# Fitting a nanobody to a Dyadobacter alpha amylase C-terminal domain protein

A phenylalanine sits on a strand of the target, beside helices rich in leucine and methionine. It belongs to an alpha amylase C-terminal domain-containing protein from Dyadobacter, and our binder is a 126-residue nanobody. All structures and changes in binding here are computed, not measured.

Target sequence: MNTEISPPSSGLQQKETALQDFLKAFMHTPASMRELQSLIEQQPDLLLGDHYWRTISQNGIDFNLPSDNDGSIGNLIAFSRISNEREVLCAINLHTQDHTAVYVTLDDSMHLSGSKMNCLYASAASPQELNVEDRNGKAVRLTVPPRGLVIYA

Starting nanobody: QVQLVESGGGLVQAGDSLRLSCAASGRTAFFSHVAWFRQAPGKEREFVAAISWSRGSTYYADSVRGRFTISKDNAKNTVNLRMNSLKSEDTAIYYCAAILPLMRPNPPDPEKYAYWGQGTQVTVSS

Co-folded model of the target and the binder:
């Protein structure tokens, strides 16, 4: 049953549009802009790394791109920037009022099971570390505040 | 709100040089890339040049390579397009545009640009 209107290839374009719209609104706040700007200036790899959309899962077993999922997790968009053997995981939550918690896939070759990813930025209180788990590949359980942006590496 | 403001357009003769500038309001704005596009009457908007905000890497359309130079002035936080050996075919409205940080860049693709200026007219008479 399709709950997304777009064809599979246009689902990625819808995610790009949603991310662009989110970032425009997010960066309208001067404090948020200065914090993110400072992070990127200190870690330019956030702008240099290759961009990979990440699949997500509510149950940690069935992973899909958000455009393929229905319900509460469809508002979470996750992507990674990868360069120099470092993965920087970014996620936004389009829910206006609710935290969204999902499992998010990582590059399978760059992370050891049981290793940690550290919080580089969070728009609201968020865990300082994420544990990398084996879920037929590598994944983390990620909780993103409403209308929030989090960045882990 | 980020606003991009172009300046430096005008009427020149073929063979002349002209310098366009693009300023972001607030000077606290930052981007993945800033680019120039142009649109002549009756034609589609076309890519001219782009520069990476942080790294300074440059990209040019084939039609302007070797004649145009894009640069970023870090002190003024502006992006400039120096246009040498202008031709009548360069007549167009020139637009400054910017890709937000964290977005996947594709400098020639206008769909990647979140902010657009109002444009400045460049007219090259023969």
């Amino acid at each position: 049953m399709n709950t997304e209107i777009s064809p599979p290839s246009s689902g990625l374009q819808q995610k790009e549009t949603a991310l662009q719209d989110f970032l425009k609104a997010f960066m309208h706040t001067p404090a948020s802009m200065r914090e993110l700007q400072s992070l990127i200036e200190q870690q330019p790899d956030l702008l240099l790394g290759d961009h990979y959309w990440r699949t997500i899962s509510q149950n940690g077993i069935d992973f899909n791109l958000p455009s393929d999922n229905d319900g509460s997790i469809g508002n979470l968009i996750a992507f990674s920037r990868i360069s120099n053997e470092r993965e920087v995981l970014c996620a936004i939550n389009l829910h206006t009022q609710d935290h969204t918690a999902v499992y998010v896939t990582l590059d399978d070759s760059m992370h050891l099971s049981g290793s940690k990813m550290n919080c580089l930025y969070a728009s609201a209180a968020s865990p300082q570390e994420l544990n990398v788990e084996d879920r037929n590949g590598k994944a983390v359980r990620l909780t993103v505040p409403p209308r929030g942006l989090v960045i882990y590496a | 709100q980020v606003q991009l403001v172009e300046s430096g357009g005008g009427l020149v003769q073929a063979g002349d040089s002209l310098r366009l500038s693009c300023a972001a309001s607030g000077r606290t704005a930052f981007f993945s890339h800033v680019a120039w596009f142009r649109q002549a009457p009756g034609k589609e908007r076309e890519f001219v040049a782009a520069i990476s905000w942080s790294r300074g890497s440059t990209y040019y359309a084939d039609s302007v390579r070797g004649r145009f130079t894009i640069s970023k002035d870090n002190a003024k936080n502006t992006v400039n397009l120096r246009m040498n050996s202008l031709k009548s075919e360069d007549t167009a409205i020139y637009y400054c545009a910017a890709i937000l940080p964290l977005m996947r860049p594709n400098p020639p693709d206008p769909e990647k640009y979140a902010y657009w200026g109002q444009g400045t007219q460049v007219t090259v008479s023969s």

Numbering is sequential along each chain, with no antibody scheme. At the start, the binder's CDR3 loop reaches that phenylalanine, Phe79, through Leu102, while Phe30 in CDR1 lies against the target's helical Met33, Leu36, Gln37 and Ile40. Each variant is built from, and compared with, the best design so far: the incumbent.

## 1. T28H + F30M + Y115W

Following T28H + F30M + Y115W, the complex shows greatly impaired predicted binding. No reliable pose emerges. The binder gives up Phe30's ring on the helical patch and enlarges Tyr115 beside the target's Lys24; Thr28 made only glancing contact. The blame cannot be divided.

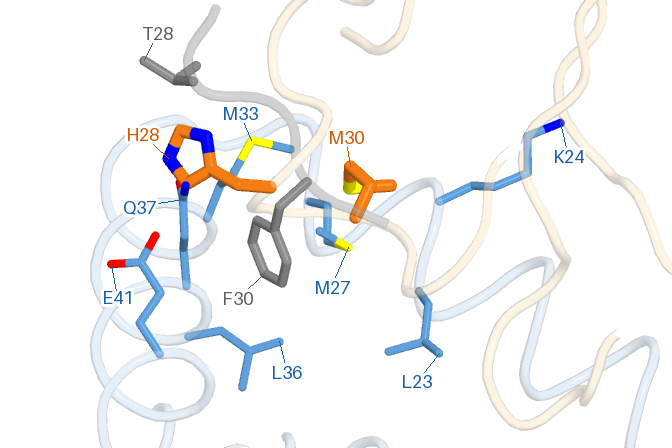
F30M and T28H overlaid on the earlier pose near target Met33, Leu36 and Gln37, with old side chains gray, new ones orange and target residues blue. Each close-up shows one of several predicted models, with close polar atoms joined by dashes; only those that persist from model to model count as bonds in the text.

## 2. S54V + K112Q + Y115F

For S54V + K112Q + Y115F, the predicted call is better, making this the incumbent. The pose shifts. Binder Gln112 hydrogen-bonds to target Glu16 where lysine formed a salt bridge, and binder Arg104 takes over that charge pairing. In CDR2, Val54 meets target Glu41, while CDR3's Phe115 moves from target Lys24 to Met27, a natural partner for a nonpolar ring. No single mutation can claim the gain.

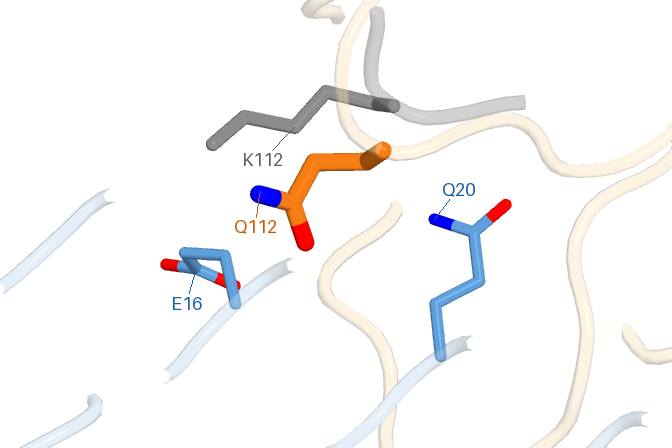
K112Q with target Glu16 and Gln20.

## 3. L102F

With L102F, predicted affinity falls far below the incumbent's. Binder Leu102 touches the target's Leu23, Phe79 and Leu149, and its backbone hydrogen-bonds to Arg81. Phenylalanine loses Leu149 and that bond while reaching Leu36, Leu47, Cys90 and Ile151. Wider contact is no guarantee of fit: this pocket seems to prefer leucine's shape.

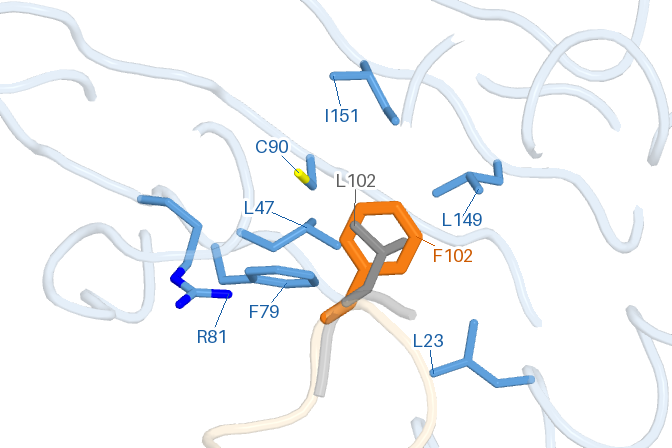
L102F among target Leu23, Phe79, Arg81 and Leu149.

## 4. F30I + A114H + F115W

After F30I + A114H + F115W, the modelled complex shows impaired binding. In a shifted pose, binder Ile30 trades target Met27 and Leu36 for Gln37 and Ile40. Binder His114 loses alanine's hold on target Gln20, and Trp115 finds no lasting partner. Binder Arg27 also leaves target Met27 and approaches the like-charged Arg34. Uncovering Met27 may be part of the cost.

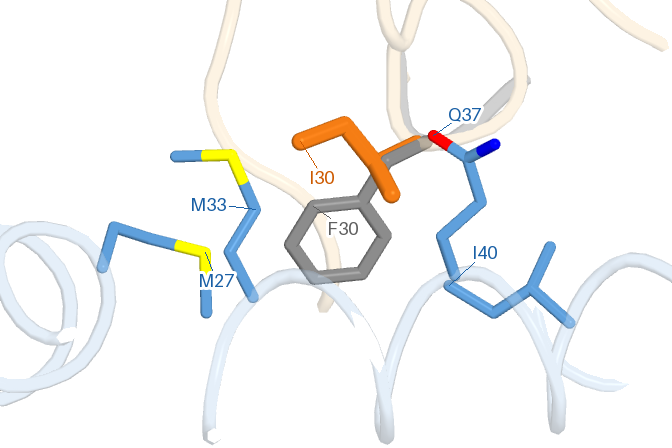
F30I near target Met27, Met33, Gln37 and Ile40, with the old binder overlaid on the new pose.

## 5. S32Y + L102I + Q112K

The computed call on S32Y + L102I + Q112K is far worse, and the binder cannot be placed with confidence. Tyrosine adds bulk at CDR1's previously unengaged Ser32, lysine returns beside target Glu16, and isoleucine moves the branch of the side chain in the Phe79 pocket. A poorer pocket fit is plausible but not isolated.

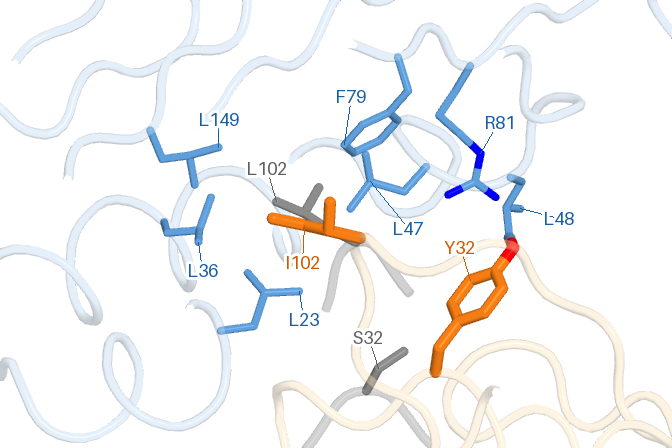
L102I and S32Y with target Leu23, Leu47, Phe79 and Arg81.

## 6. S32D

S32D leaves predicted affinity below the incumbent's. Binder Ser32 had no stable partner, whereas aspartate rests against target Leu47, which offers a carboxylate no compensation for shedding water. That may explain the drop, though binder Phe30 also trades target Met33 for Ile40, and the backbone bond to target Arg81 disappears.

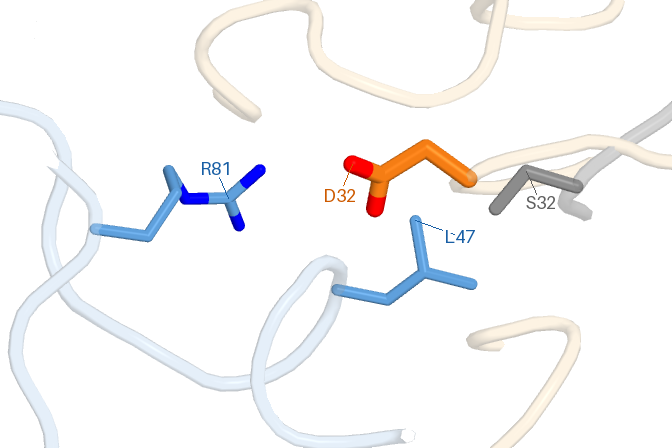
S32D with target Leu47 and Arg81.

## 7. R104L + Q112R + A114V

Following R104L + Q112R + A114V, modelled binding is severely impaired. Binder Leu104 stays near target His51 but cannot form a salt bridge with Glu16; Arg112 supplies one instead. Binder Val114 loses the backbone bond to target Gln20, and the shifted pose pulls binder Leu100 off target Leu23 and Lys24. A replacement salt bridge apparently cannot offset these losses.

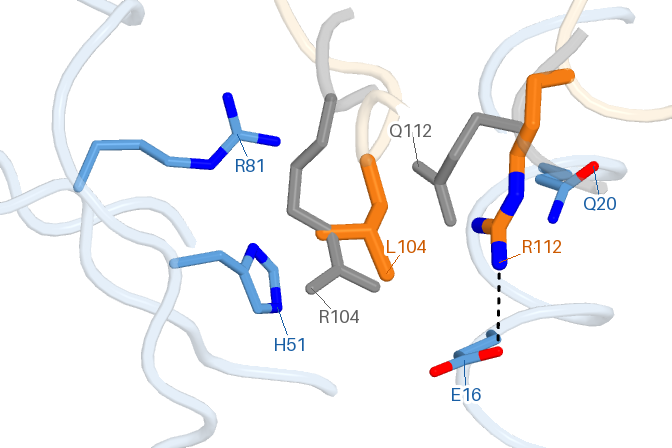
R104L and Q112R with target Glu16, Gln20 and His51.

## 8. A114D

For A114D, the predicted call is far worse, with no dependable pose. Binder Ala114 nestles against target Gln20 and Lys24 and bonds to Gln20 through its backbone. An acid near a lysine looks attractive, but this close approach probably lacks the room or water that aspartate needs.

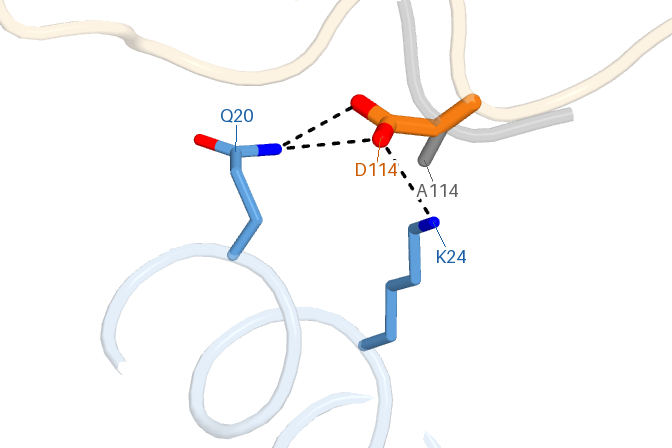
A114D with target Gln20 and Lys24.

## 9. F30L + M103F + A114D

With F30L + M103F + A114D, expected affinity is greatly diminished. The pose is unresolved. Binder Phe30 loses its ring, and a rigid ring replaces flexible Met103 along the target's Leu19, Gln20 and Leu23. Since A114D alone is this damaging, we learn little about the other two mutations.

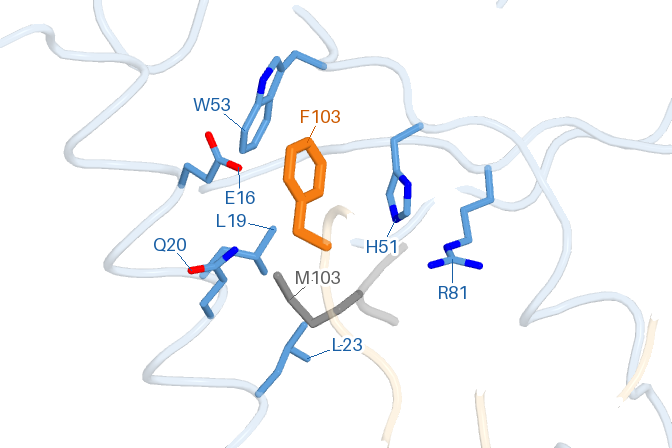
M103F with target Leu19, Gln20, Leu23 and Arg81.

## 10. F30N

After F30N, the complex shows sharply impaired predicted binding. No trustworthy pose remains. Binder Phe30 covers target Met27, Met33 and Leu36, and a small polar amide is a poor match for those greasy side chains. This lone mutation suggests that the ring is an anchor.

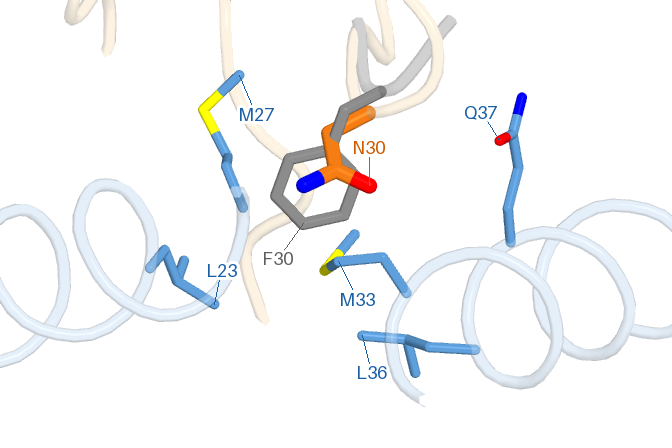
F30N overlaid on the earlier pose beside target Met27, Met33 and Leu36.

## 11. F30P + L100I + A114G

The modelled call on F30P + L100I + A114G is far worse. As the pose moves, binder Pro30 leaves the methionine patch and only grazes target Gln37, Ile40 and Leu47. Binder Ile100 keeps target Leu23 and Lys24 but loses Met27, and Gly114 makes no consistent contact. Losing Phe30 is a likely contributor, given F30N.

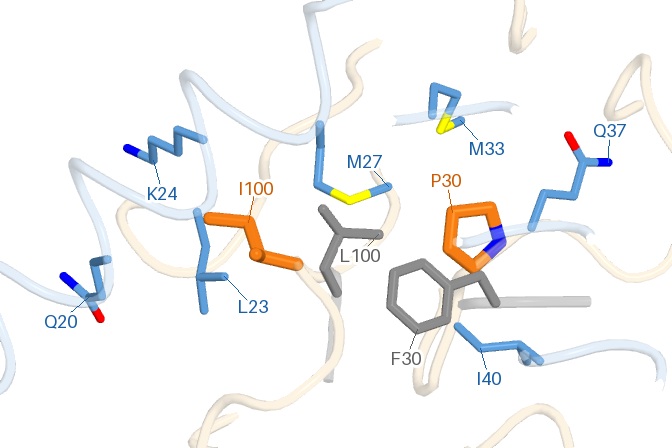
F30P and L100I near target Leu23, Met27 and Met33, with the old binder overlaid on the new pose.

## 12. L102A + M103E + A114Y

L102A + M103E + A114Y puts predicted affinity far below the incumbent's, without a credible pose. Binder Ala102 presumably underfills the Phe79 pocket, Glu103 brings charge where methionine touched target Leu19 and Leu23, and Tyr114 may crowd target Gln20 and Lys24. Any of these could be responsible.

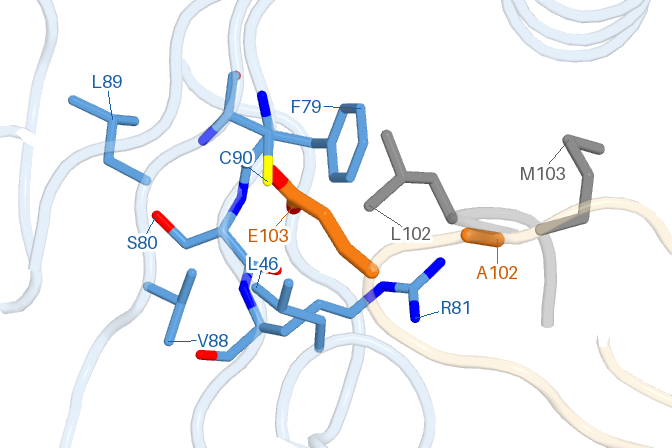
L102A and M103E overlaid on the earlier pose near target Phe79, Arg81 and Cys90.

## 13. L100Y + L102D + M103Y

Following L100Y + L102D + M103Y, computed binding is greatly impaired. The model settles on no pose. All three original CDR3 side chains touch target Leu23; two become bulky tyrosines and the other an acid. Burying charge in the Phe79 pocket is a likely problem, though untested alone.

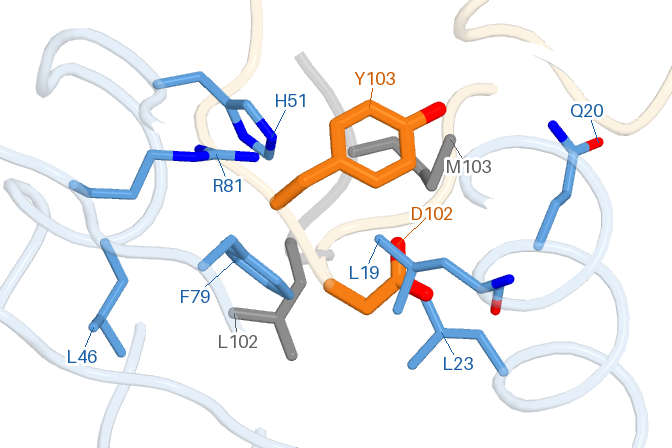
L102D and M103Y overlaid on the earlier pose near target Leu19, Leu23 and Phe79.

## 14. P101L

For P101L, the predicted call is better, and it becomes the incumbent. Binder Pro101 touched target Ile40; leucine keeps that contact and extends to Leu47, plausibly filling a nonpolar gap. In CDR1, Arg27 gains target Met33 and a hydrogen bond to Gln37, which Ala29 also meets. The binder's backbone bond from Leu102 to target Arg81 goes, so that bond seems dispensable.

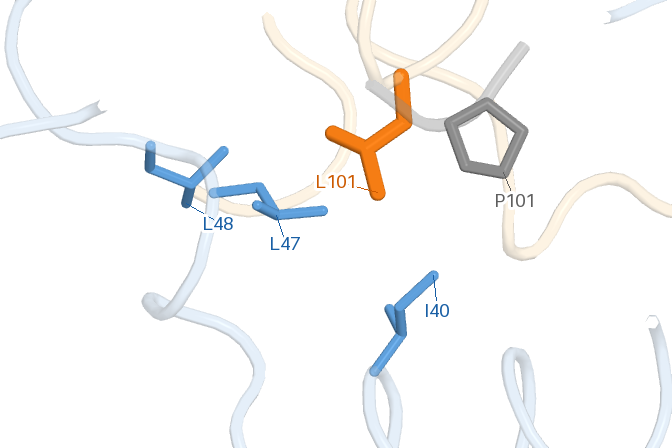
P101L with target Ile40, Leu47 and Leu48.

## 15. S52N + N106D + D109N

With S52N + N106D + D109N, expected affinity stays about level, and the incumbent stands. None of these binder positions had a lasting target partner. Now Asn52 in CDR2 brushes target Leu48, CDR3's Asp106 and Asn109 remain unengaged, and binder Pro105 meets target Arg81. Polar swaps at the fringe seem to matter little.

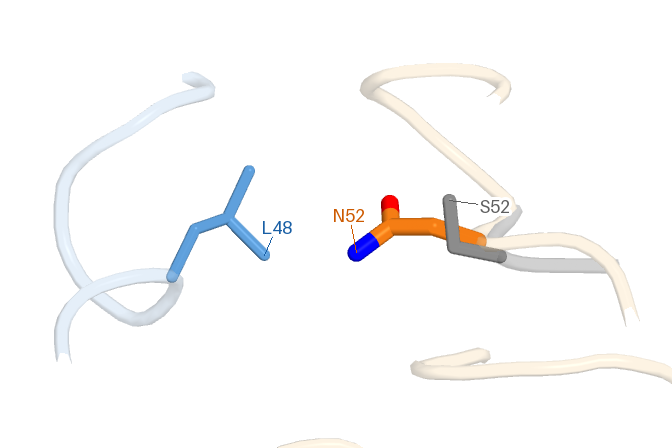
S52N beside target Leu48.

## 16. Q112E + Y113F + F115I

After Q112E + Y113F + F115I, the complex shows far weaker predicted binding. Binder Glu112 keeps a backbone bond to target Gln20 but sets a negative charge near Glu16. Binder Phe113 skims Gln20 just as tyrosine did, while Ile115 and Arg27 both lose target Met27. Repulsion and lost packing are each plausible causes.

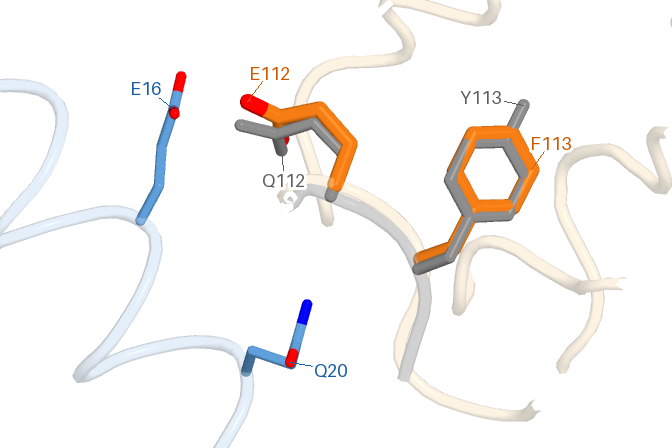
Q112E and Y113F with target Glu16 and Gln20.

## 17. A29V + N106D + A114G

The computed call on A29V + N106D + A114G is better, so all three carry forward. Binder Val29 adds target Ile40 to alanine's contact with Gln37, extending the nonpolar cover. Binder Gly114 gives up side-chain packing but keeps a backbone bond to target Lys24, and Asp106 stays unengaged. The gain survives losing the salt bridge from binder Arg55 to target Asp45. Valine is a tempting explanation, but nothing isolates it.

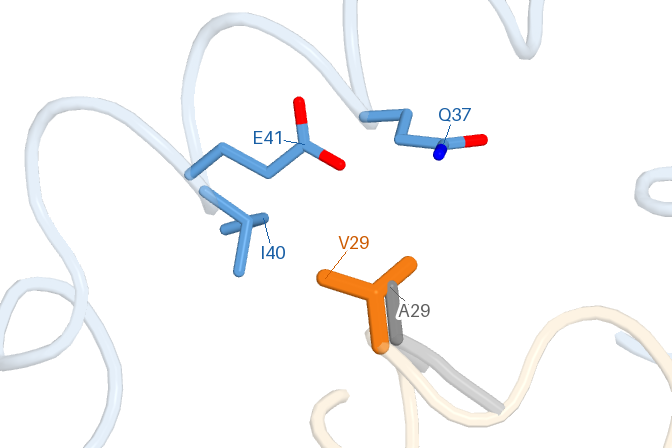
A29V with target Gln37, Ile40 and Glu41.

## 18. R55N + L101Y + F115A

R55N + L101Y + F115A leaves predicted affinity far short of the incumbent's. Binder Tyr101 still touches target Ile40 and Leu47, but Asn55 only skims Leu48 and Ala115 loses Met27. The pose shifts, parting binder Arg104 from target Trp53 and breaking binder Gly114's bond to target Lys24. Trimming two contacting side chains may matter as much as enlarging the third.

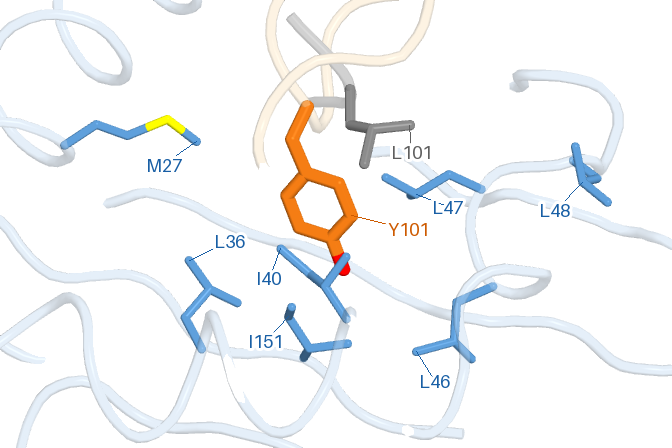
L101Y with target Leu36, Ile40 and Leu47.

## The best design

Variant 17 is the overall best, predicted to bind far better than the start and with a confidently modelled interface. It carries A29V + S54V + P101L + N106D + K112Q + A114G + Y115F.

Final nanobody: QVQLVESGGGLVQAGDSLRLSCAASGRTVFFSHVAWFRQAPGKEREFVAAISWVRGSTYYADSVRGRFTISKDNAKNTVNLRMNSLKSEDTAIYYCAAILLLMRPDPPDPEQYGFWGQGTQVTVSS

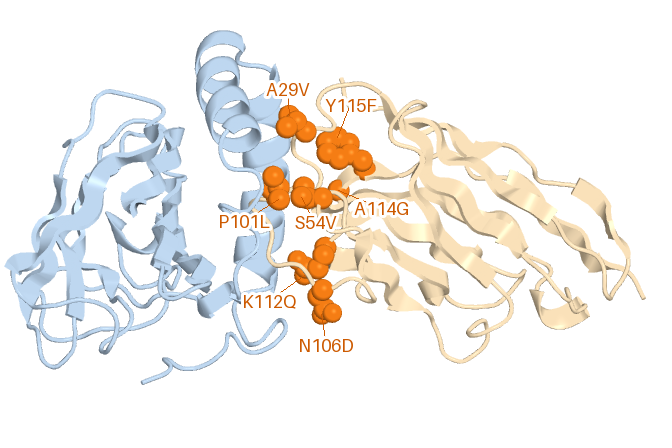
The final complex, target pale blue and binder pale orange, with side chains that differ from the start as orange spheres.

## What this target wants

The predictions favor a nonpolar core with closely matched shapes. In CDR1, that means Phe30 across the target's Met27, Met33 and Leu36, with Val29 beside Gln37 and Ile40. In CDR3, it means Leu101 against target Ile40 and Leu47, and Leu102 in the pocket of Leu23, Phe79 and Leu149. Binder Leu100 and Met103 flank target Leu23, and Phe115 covers Met27, though these three were only changed in combinations.

At the polar edge, the favored designs pair binder Arg104 with target Glu16, put neutral glutamine at 112, and keep alanine or glycine at 114, where the backbone bonds to the target's helix.

The predictions argue against a small polar residue at binder position 30, phenylalanine at 102, and aspartate at 32 or 114. Less directly, they disfavor an acid at 112 near target Glu16 and changes that uncover target Met27.